Questions and answers on a three-helix binder for a nucleoid-associated protein

What is the target, and how does the starting design sit on it? The target is the nucleoid-associated protein Mmar10_0436; the sequence shown may be one domain of it. The binder is a minibinder of 84 residues. Every structure here, and every verdict on binding, is computed rather than measured.

Target sequence: MKDLMGLMKQAQAMQQKMTEAQARLAETEVTGEAGAGLVRVVLTAKGDMVSIHVDKSLMDPDEPEILEDLLKAAHADARRKGEEAQQDIMKDAAGGLQLPPGMQMPF

Starting design: DRRRVRRFERFLEQLLERIRKLRESGKIDADELLQLIFAFQLARFFYEQFAERADRRTRRRFERMLRRAERKIEELIERYARSS

Structure prediction before any mutation:
Amino acid sequence: MKDLMGLMKQAQAMQQKMTEAQARLAETEVTGEAGAGLVRVVLTAKGDMVSIHVDKSLMDPDEPEILEDLLKAAHADARRKGEEAQQDIMKDAAGGLQLPPGMQMPF
Amino acid sequence: DRRRVRRFERFLEQLLERIRKLRESGKIDADELLQLIFAFQLARFFYEQFAERADRRTRRRFERMLRRAERKIEELIERYARSS
Repeated sequence: MKDLMGLMKQAQAMQQKMTEAQARLAETEVTGEAGAGLVRVVLTAKGDMVSIHVDKSLMDPDEPEILEDLLKAAHADARRKGEEAQQDIMKDAAGGLQLPPGMQMPF
Repeated sequence: DRRRVRRFERFLEQLLERIRKLRESGKIDADELLQLIFAFQLARFFYEQFAERADRRTRRRFERMLRRAERKIEELIERYARSS
């Protein structure tokens, strides 16, 4: 590629890949778990909440802190998995691209 | 989260430093310029993933850095166009 038009076309193609990756993040769901699966939290890879499942055994009005702690843990697990999914999606979108020397992906 | 913010900040700093080095070299090939454009597009994409959740001071700082990088890359593109 030797002229400005060709350079700009390659830049535009990458912009399109980034736009498609953004859509894929919104459609990708991850599940975080805590308490051996008694609490499950589903987020999109962008971090939006999709659903929560709580086992009936945790519905104890005398000990709400157990459910609260497991919800926090399941959400943290889902966030970690979502970050991993984001990295995978971005690696696919940026595949074959070279960053300037000495730079690493920001993920 | 703070880890994502720090990684993004480091990426932006590296991008601006690379731009500075290329401006000083006086000569730019197409591959180097394309690499800068890709890095900038990637930086904007990642910024968009956390911008709504970042505090106002952090957003303003990163937006200024992104605008600076954009302007400098545009100048390099113009210089490339004149030399080709």

In the predicted complex, binder helix 2 lies at the centre. Its Phe38, Leu42, Phe45 and Phe46 face a greasy surface formed by target residues such as Met14, Met18, Met90 and Leu97. Helix 1 places Phe11 and Gln14 against the target's tail-end loop, around Met103 and Pro106. Near the binder's end, Tyr80 on helix 3 hydrogen-bonds to the backbone of target Lys2. Each trial below changes the best design so far, which at first is this one.

Trial 1. Rate isoleucine in place of Phe45, in binder helix 2: helps, hurts, or neutral?
Result: It is predicted to hurt. Phe45 packs on target Met18, Gln22, Leu25 and Met90; isoleucine keeps only Met18. The likely reason is size, as the smaller side chain fills less of this pocket. The starting design remains the best design so far.

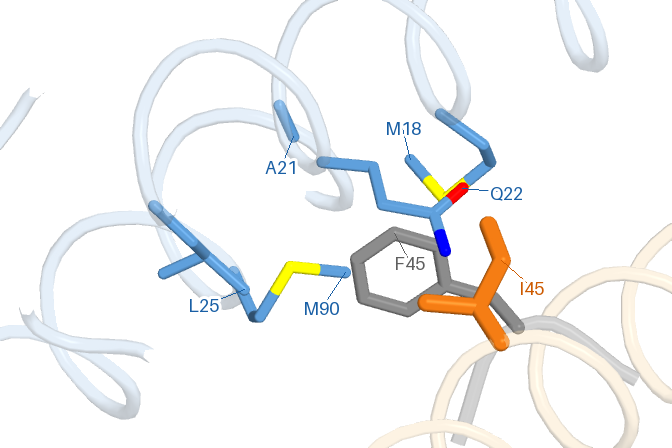
Close-up of isoleucine (orange) in place of Phe45 (gray), with target Met18, Ala21, Gln22, Leu25 and Met90 in blue. Throughout, dashed lines are the polar contacts of just the one model drawn; the discussion ignores those that don't recur across predictions.

Trial 2. Is it true that tyrosine in place of Arg4, methionine in place of Phe11, tyrosine in place of Leu15 and serine in place of Gln41 would together leave binding to the target unaffected?
Result: No, binding is predicted to drop sharply. Beforehand, Arg4 hydrogen-bonds to target Gln86, Phe11 packs on Leu99, Met103, Gln104 and Pro106, and Gln41 hydrogen-bonds to the backbone of Ala11. Afterwards the model settles on no reliable binding arrangement, so there are no new contacts to read and no single mutation can be blamed. All four are dropped.

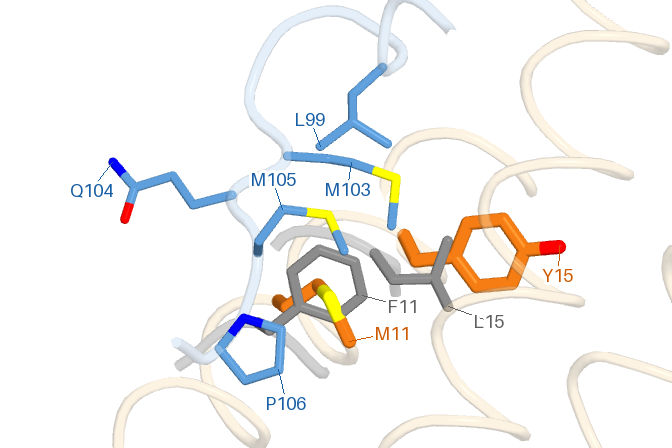
Close-up of methionine in place of Phe11 and tyrosine in place of Leu15, with target Leu99, Met103, Gln104, Met105 and Pro106.

Trial 3. Does tyrosine in place of Arg7, in binder helix 1, impair binding of this binder to the target?
Result: No; binding is predicted to stay about the same. Arg7 only grazes target Pro106 and Phe107, while tyrosine packs on Phe107. The aromatic ring probably suits Phe107, but the added contact brings no clear gain. The mutation is not carried forward.

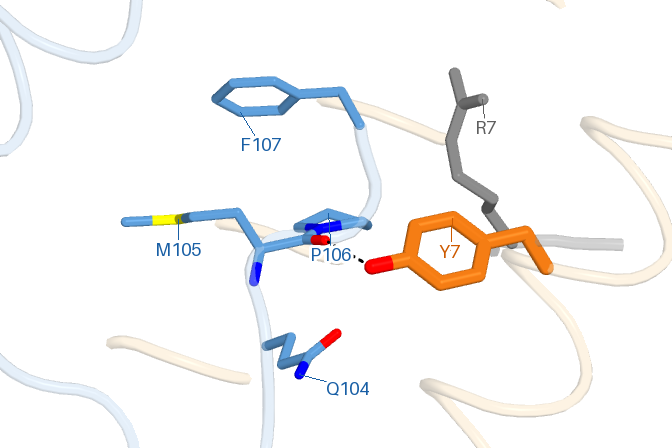
Close-up of tyrosine in place of Arg7, with target Gln104, Met105, Pro106 and Phe107.

Trial 4. Is the variant with alanine in place of Asp1, glutamine in place of Phe11, arginine in place of Gln14 and arginine in place of Tyr80 worth pursuing for binding?
Result: No, it is predicted to bind far worse. Asp1 sits near target Glu83, a like charge, so losing it should do little harm. Phe11 and Gln14 both pack on Met103, and Tyr80 packs on Leu7. The new model gives no dependable placement, so the blame cannot be divided, though polar glutamine is a doubtful substitute for Phe11 on a greasy surface. The best design so far is unchanged.

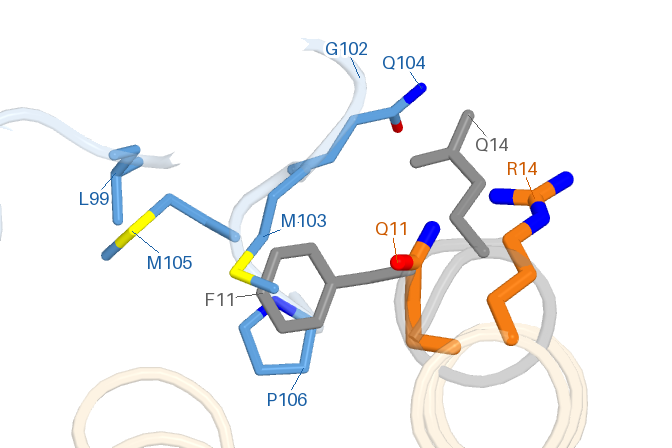
Close-up of glutamine in place of Phe11 and arginine in place of Gln14, with target Leu99, Gly102, Met103, Gln104, Met105 and Pro106.

Trial 5. Would glutamic acid in place of Asp1, serine in place of Arg4, tryptophan in place of Gln49 and proline in place of Ala81 be considered an affinity-maturing change?
Result: No, it is predicted to erode affinity. Glutamic acid at position 1 gains a salt bridge with target Arg79, and tryptophan at 49 packs on Gln86. Against that, Arg4 loses its hydrogen bond to Gln86, Gln49 loses its own to Gln22, and Ala81 loses its packing on Leu4. Proline often disturbs a helix, which may add to the cost, but the four are not separated. None is kept.

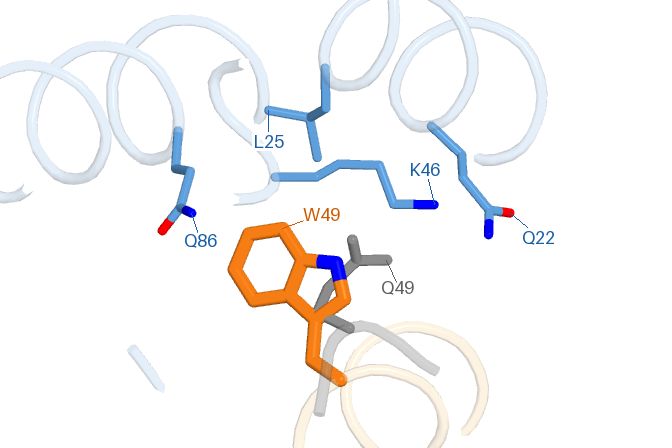
Close-up of tryptophan in place of Gln49, with target Gln22, Leu25, Lys46 and Gln86.

Trial 6. Rate phenylalanine in place of Leu42, in the middle of binder helix 2: helps, hurts, or neutral?
Result: It is predicted to help. Leu42 packs on target Met105 and Pro106; phenylalanine keeps both and adds Ala94, Leu97 and Phe107. The larger aromatic side chain probably covers more of this greasy surface. Phe42 is carried forward in the new best design so far.

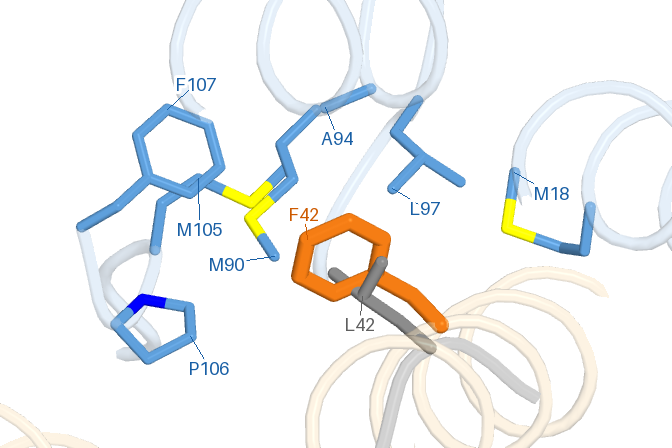
Close-up of phenylalanine in place of Leu42, with target Met18, Met90, Ala94, Leu97, Met105, Pro106 and Phe107.

Trial 7. Is it true that leucine in place of Arg7, leucine in place of Phe38, isoleucine in place of Gln41 and valine in place of Phe46 would leave binding to the target unaffected?
Result: No, binding is predicted to rise. Leucine at 7 packs on target Pro106 and Phe107, where arginine reaches only Pro106. Isoleucine at 41 gives up a hydrogen bond to the backbone of Ala11 but packs on Ala11, Met14 and Gln15. The smaller residues at 38 and 46 each lose one contact. Greasier side chains at 7 and 41 may outweigh those losses, though the gain belongs to the set. All four are carried forward.

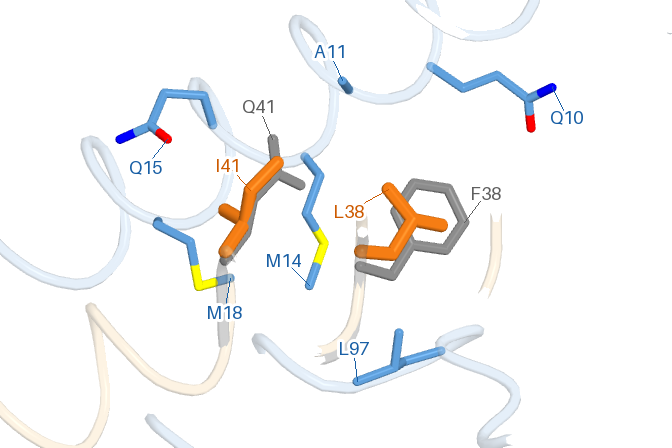
Close-up of isoleucine in place of Gln41 and leucine in place of Phe38, with target Gln10, Ala11, Met14, Gln15, Met18 and Leu97.

Trial 8. Does isoleucine in place of Leu33 together with serine in place of Ala39, both in binder helix 2, impair binding of this binder to the target?
Result: Yes, binding is predicted to be impaired. Leu33 packs on target Leu7, while isoleucine merely brushes it. Position 39 has only light contacts before and after, near Leu97 and Met103. Polar serine may be unwelcome there, but the contacts don't show which mutation matters more. Both are rejected.

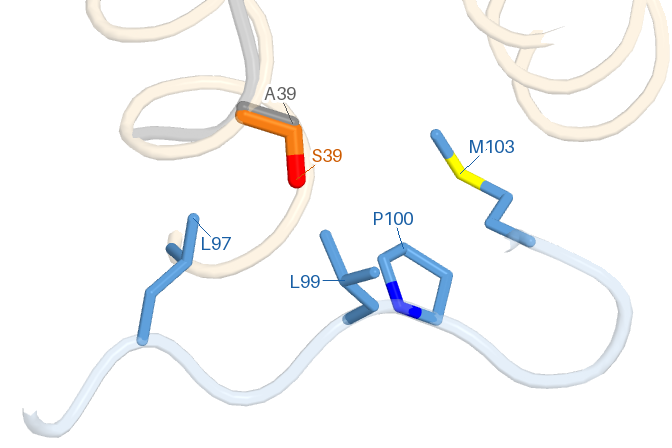
Close-up of serine in place of Ala39, with target Leu97, Leu99, Pro100 and Met103.

Trial 9. Is the variant with methionine in place of Phe42, threonine in place of Val46, alanine in place of Arg53 and leucine in place of Ile77 worth pursuing for binding?
Result: No, it is predicted to bind worse. Methionine at 42 loses target Met14, Met18 and Ala94, though it gains Met105. Contacts at 46 and 77 hardly change, and alanine at 53 removes a like charge near Arg79. Losing the aromatic ring at 42 is a plausible cause, not a proven one. Phe42 and its partners stay.

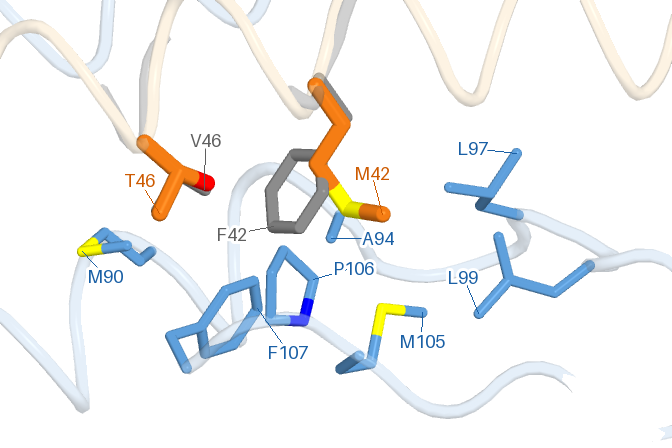
Close-up of methionine in place of Phe42 and threonine in place of Val46, with target Met90, Ala94, Leu97, Leu99, Met105, Pro106 and Phe107.

Trial 10. Would valine in place of Phe42, leucine in place of Arg44, histidine in place of Arg53 and arginine in place of Tyr80 be considered an affinity-maturing change?
Result: No, it is predicted to erode affinity heavily. Valine at 42 keeps only target Pro106 of the six residues Phe42 packs on. Arginine at 80 forms a salt bridge with Asp3 but loses the hydrogen bond to the backbone of Lys2 and the packing on Leu7. Valine is probably too small for its site, although the four changes act together. The best design so far stands.

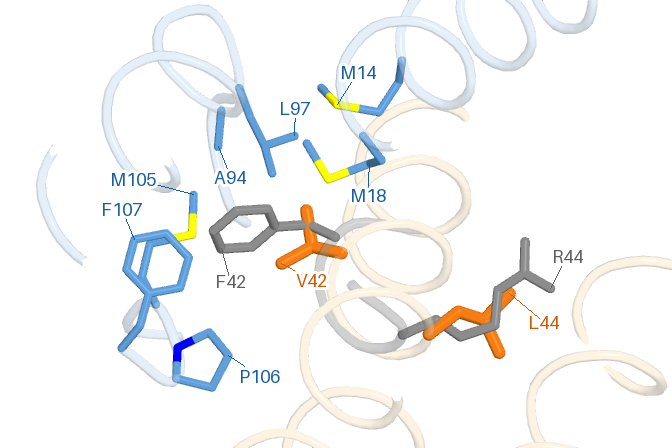
Close-up of valine in place of Phe42 and leucine in place of Arg44, with target Met14, Met18, Ala94, Leu97, Met105, Pro106 and Phe107.

Trial 11. Rate glutamic acid in place of Ala30, at the start of binder helix 2: helps, hurts, or neutral?
Result: It is predicted to be neutral. Ala30 lightly touches target Lys2 and Leu7. Glutamic acid packs on Asp3 and Leu7, but its charge matches that of Asp3, and Tyr80 loses its hydrogen bond to the backbone of Lys2. Gains and losses may cancel. Ala30 is retained.

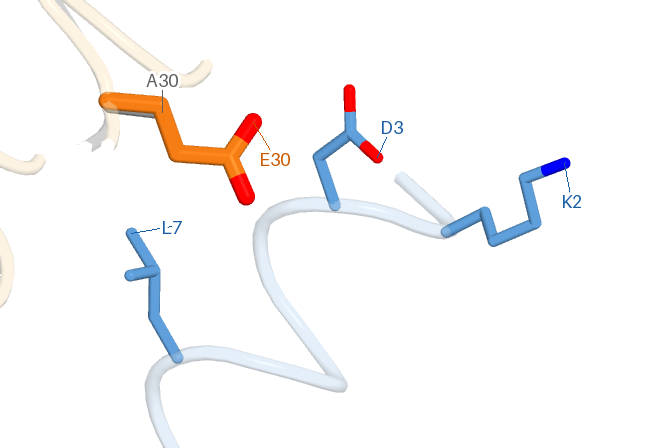
Close-up of glutamic acid in place of Ala30, with target Lys2, Asp3 and Leu7.

Trial 12. Is it true that glutamic acid in place of Gln14, arginine in place of Leu34, leucine in place of Gln35 and phenylalanine in place of Tyr80 would leave binding to the target unaffected?
Result: No, binding is predicted to drop. Gln14 loses hydrogen bonds to the backbone of target Gly102 and Gln104, and Tyr80 loses the one to Lys2. Arginine at 34 still packs on Leu7 and Gln10, and leucine at 35 adds Gln98. The lost hydrogen bonds may explain part of the decline, but no mutation is isolated. None is adopted.

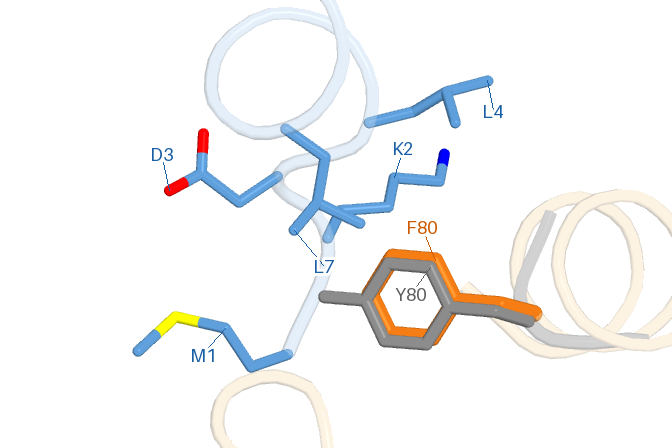
Close-up of phenylalanine in place of Tyr80, with target Met1, Lys2, Asp3, Leu4 and Leu7.

Trial 13. Does arginine in place of Phe42 together with leucine in place of Ile77 impair binding of this binder to the target?
Result: Yes, binding is predicted to be badly impaired. Phe42 packs on target Met14, Met18, Ala94, Leu97, Pro106 and Phe107, whereas Ile77 makes only slight contact with Leu4 and Met8. The altered binder has no trustworthy modelled position. A charged side chain on so greasy a surface is the likelier culprit, as inferred from the old contacts. Phe42 is kept again.

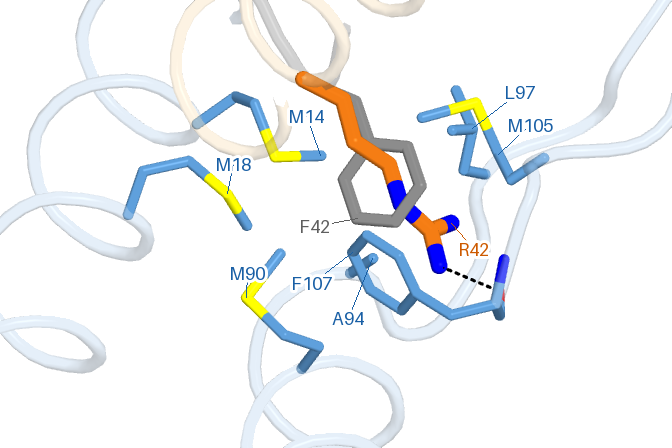
Close-up of arginine in place of Phe42, with target Met14, Met18, Met90, Ala94, Leu97, Met105 and Phe107.

Trial 14. Is the variant with serine in place of Asp1 and valine in place of Gln49 worth pursuing for binding?
Result: Yes, it is predicted to bind better. Serine at 1 removes a like charge near target Glu83. Valine at 49 gives up a hydrogen bond to Gln22 and packs on Gln86 and Met90. Relief of repulsion and added greasy contact could each contribute; the trial cannot separate them. Both mutations join the new best design so far.

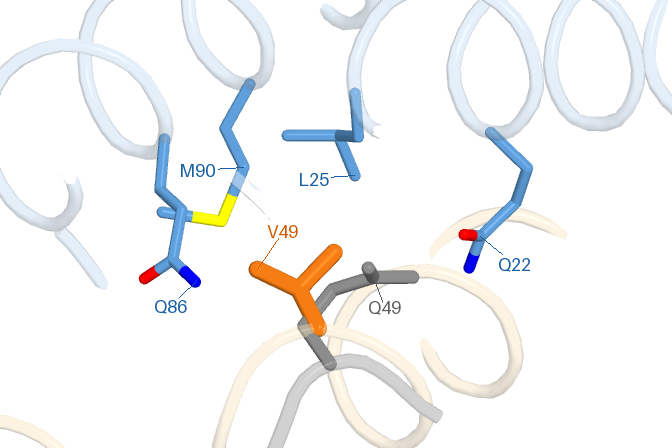
Close-up of valine in place of Gln49, with target Gln22, Leu25, Gln86 and Met90.

Trial 15. Would phenylalanine in place of Leu34, in binder helix 2, be considered an affinity-maturing change?
Result: No, it is predicted to erode affinity. Leu34 packs on target Leu7 and Gln10; phenylalanine keeps only Leu7. Nearby, Leu33 loses Leu7, and Arg18 loses Pro100. The bulkier ring probably fits less well here. Leu34 remains.

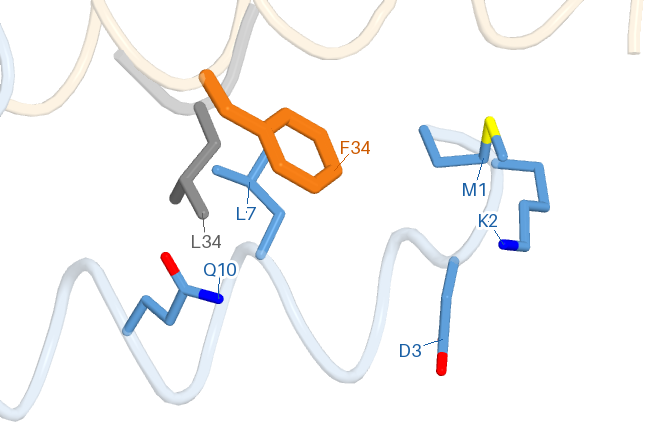
Close-up of phenylalanine in place of Leu34, with target Met1, Lys2, Asp3, Leu7 and Gln10.

Trial 16. Rate alanine in place of Asp31, in binder helix 2: helps, hurts, or neutral?
Result: It is predicted to be neutral. Asp31 forms a salt bridge with target Lys2, and alanine makes no lasting contact. That salt bridge probably contributes little overall. Asp31 is left in place.

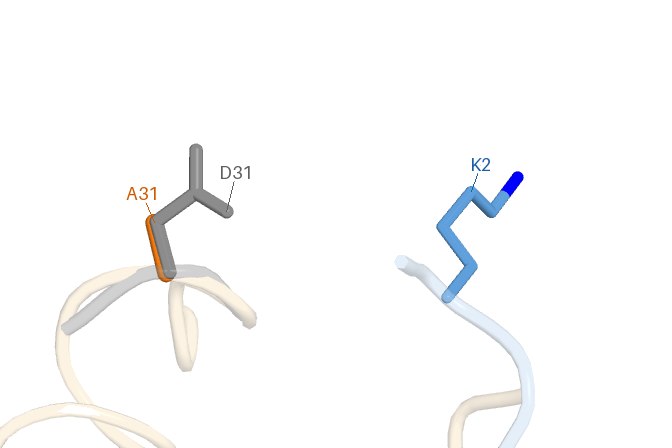
Close-up of alanine in place of Asp31, with target Lys2.

Which design comes out best? It is the one from Trial 14, carrying Ser1, Leu7, Leu38, Ile41, Phe42, Val46 and Val49. It is predicted to bind far better than the starting design, though whether it binds in reality is unknown.

Best design: SRRRVRLFERFLEQLLERIRKLRESGKIDADELLQLILAFIFARFVYEVFAERADRRTRRRFERMLRRAERKIEELIERYARSS

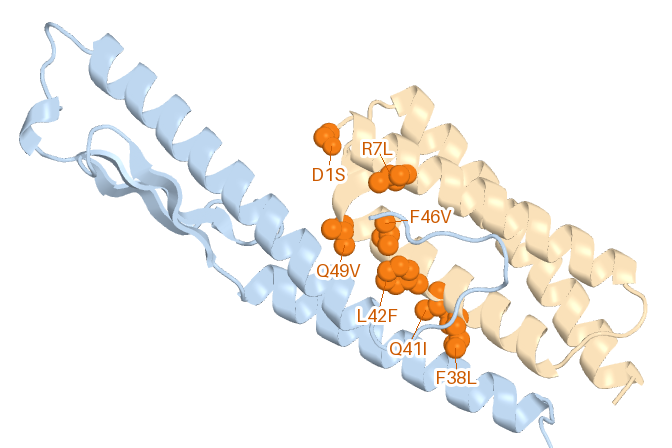
The whole final complex, with the target pale blue, the binder pale orange, and the side chains that differ from the start shown as orange spheres.

What does this target want from a binder? The predictions favor a greasy face on helix 2. Position 42 is the clearest case: phenylalanine beats leucine on its own, and the sets bringing methionine, valine or arginine there all do worse. Position 45 favors phenylalanine over isoleucine, and position 34 favors leucine over phenylalanine, so bigger is not always better. Isoleucine at 41 and valine at 49 belong to improved sets, as does leucine at 7 on helix 1, but their separate shares are unknown.

On helix 1, the predictions favor keeping Phe11 and Gln14, which meet the target's tail-end loop; every set that changes them fares worse. Tyr80 also looks worth keeping, with more doubt, because its hydrogen bond disappears in Trial 11 at no net cost. Charge at the rim, as at 30 and 31, seems to matter little. What the predictions advise against is a charged or undersized side chain at 42, a smaller one at 45, and a bulkier one at 34.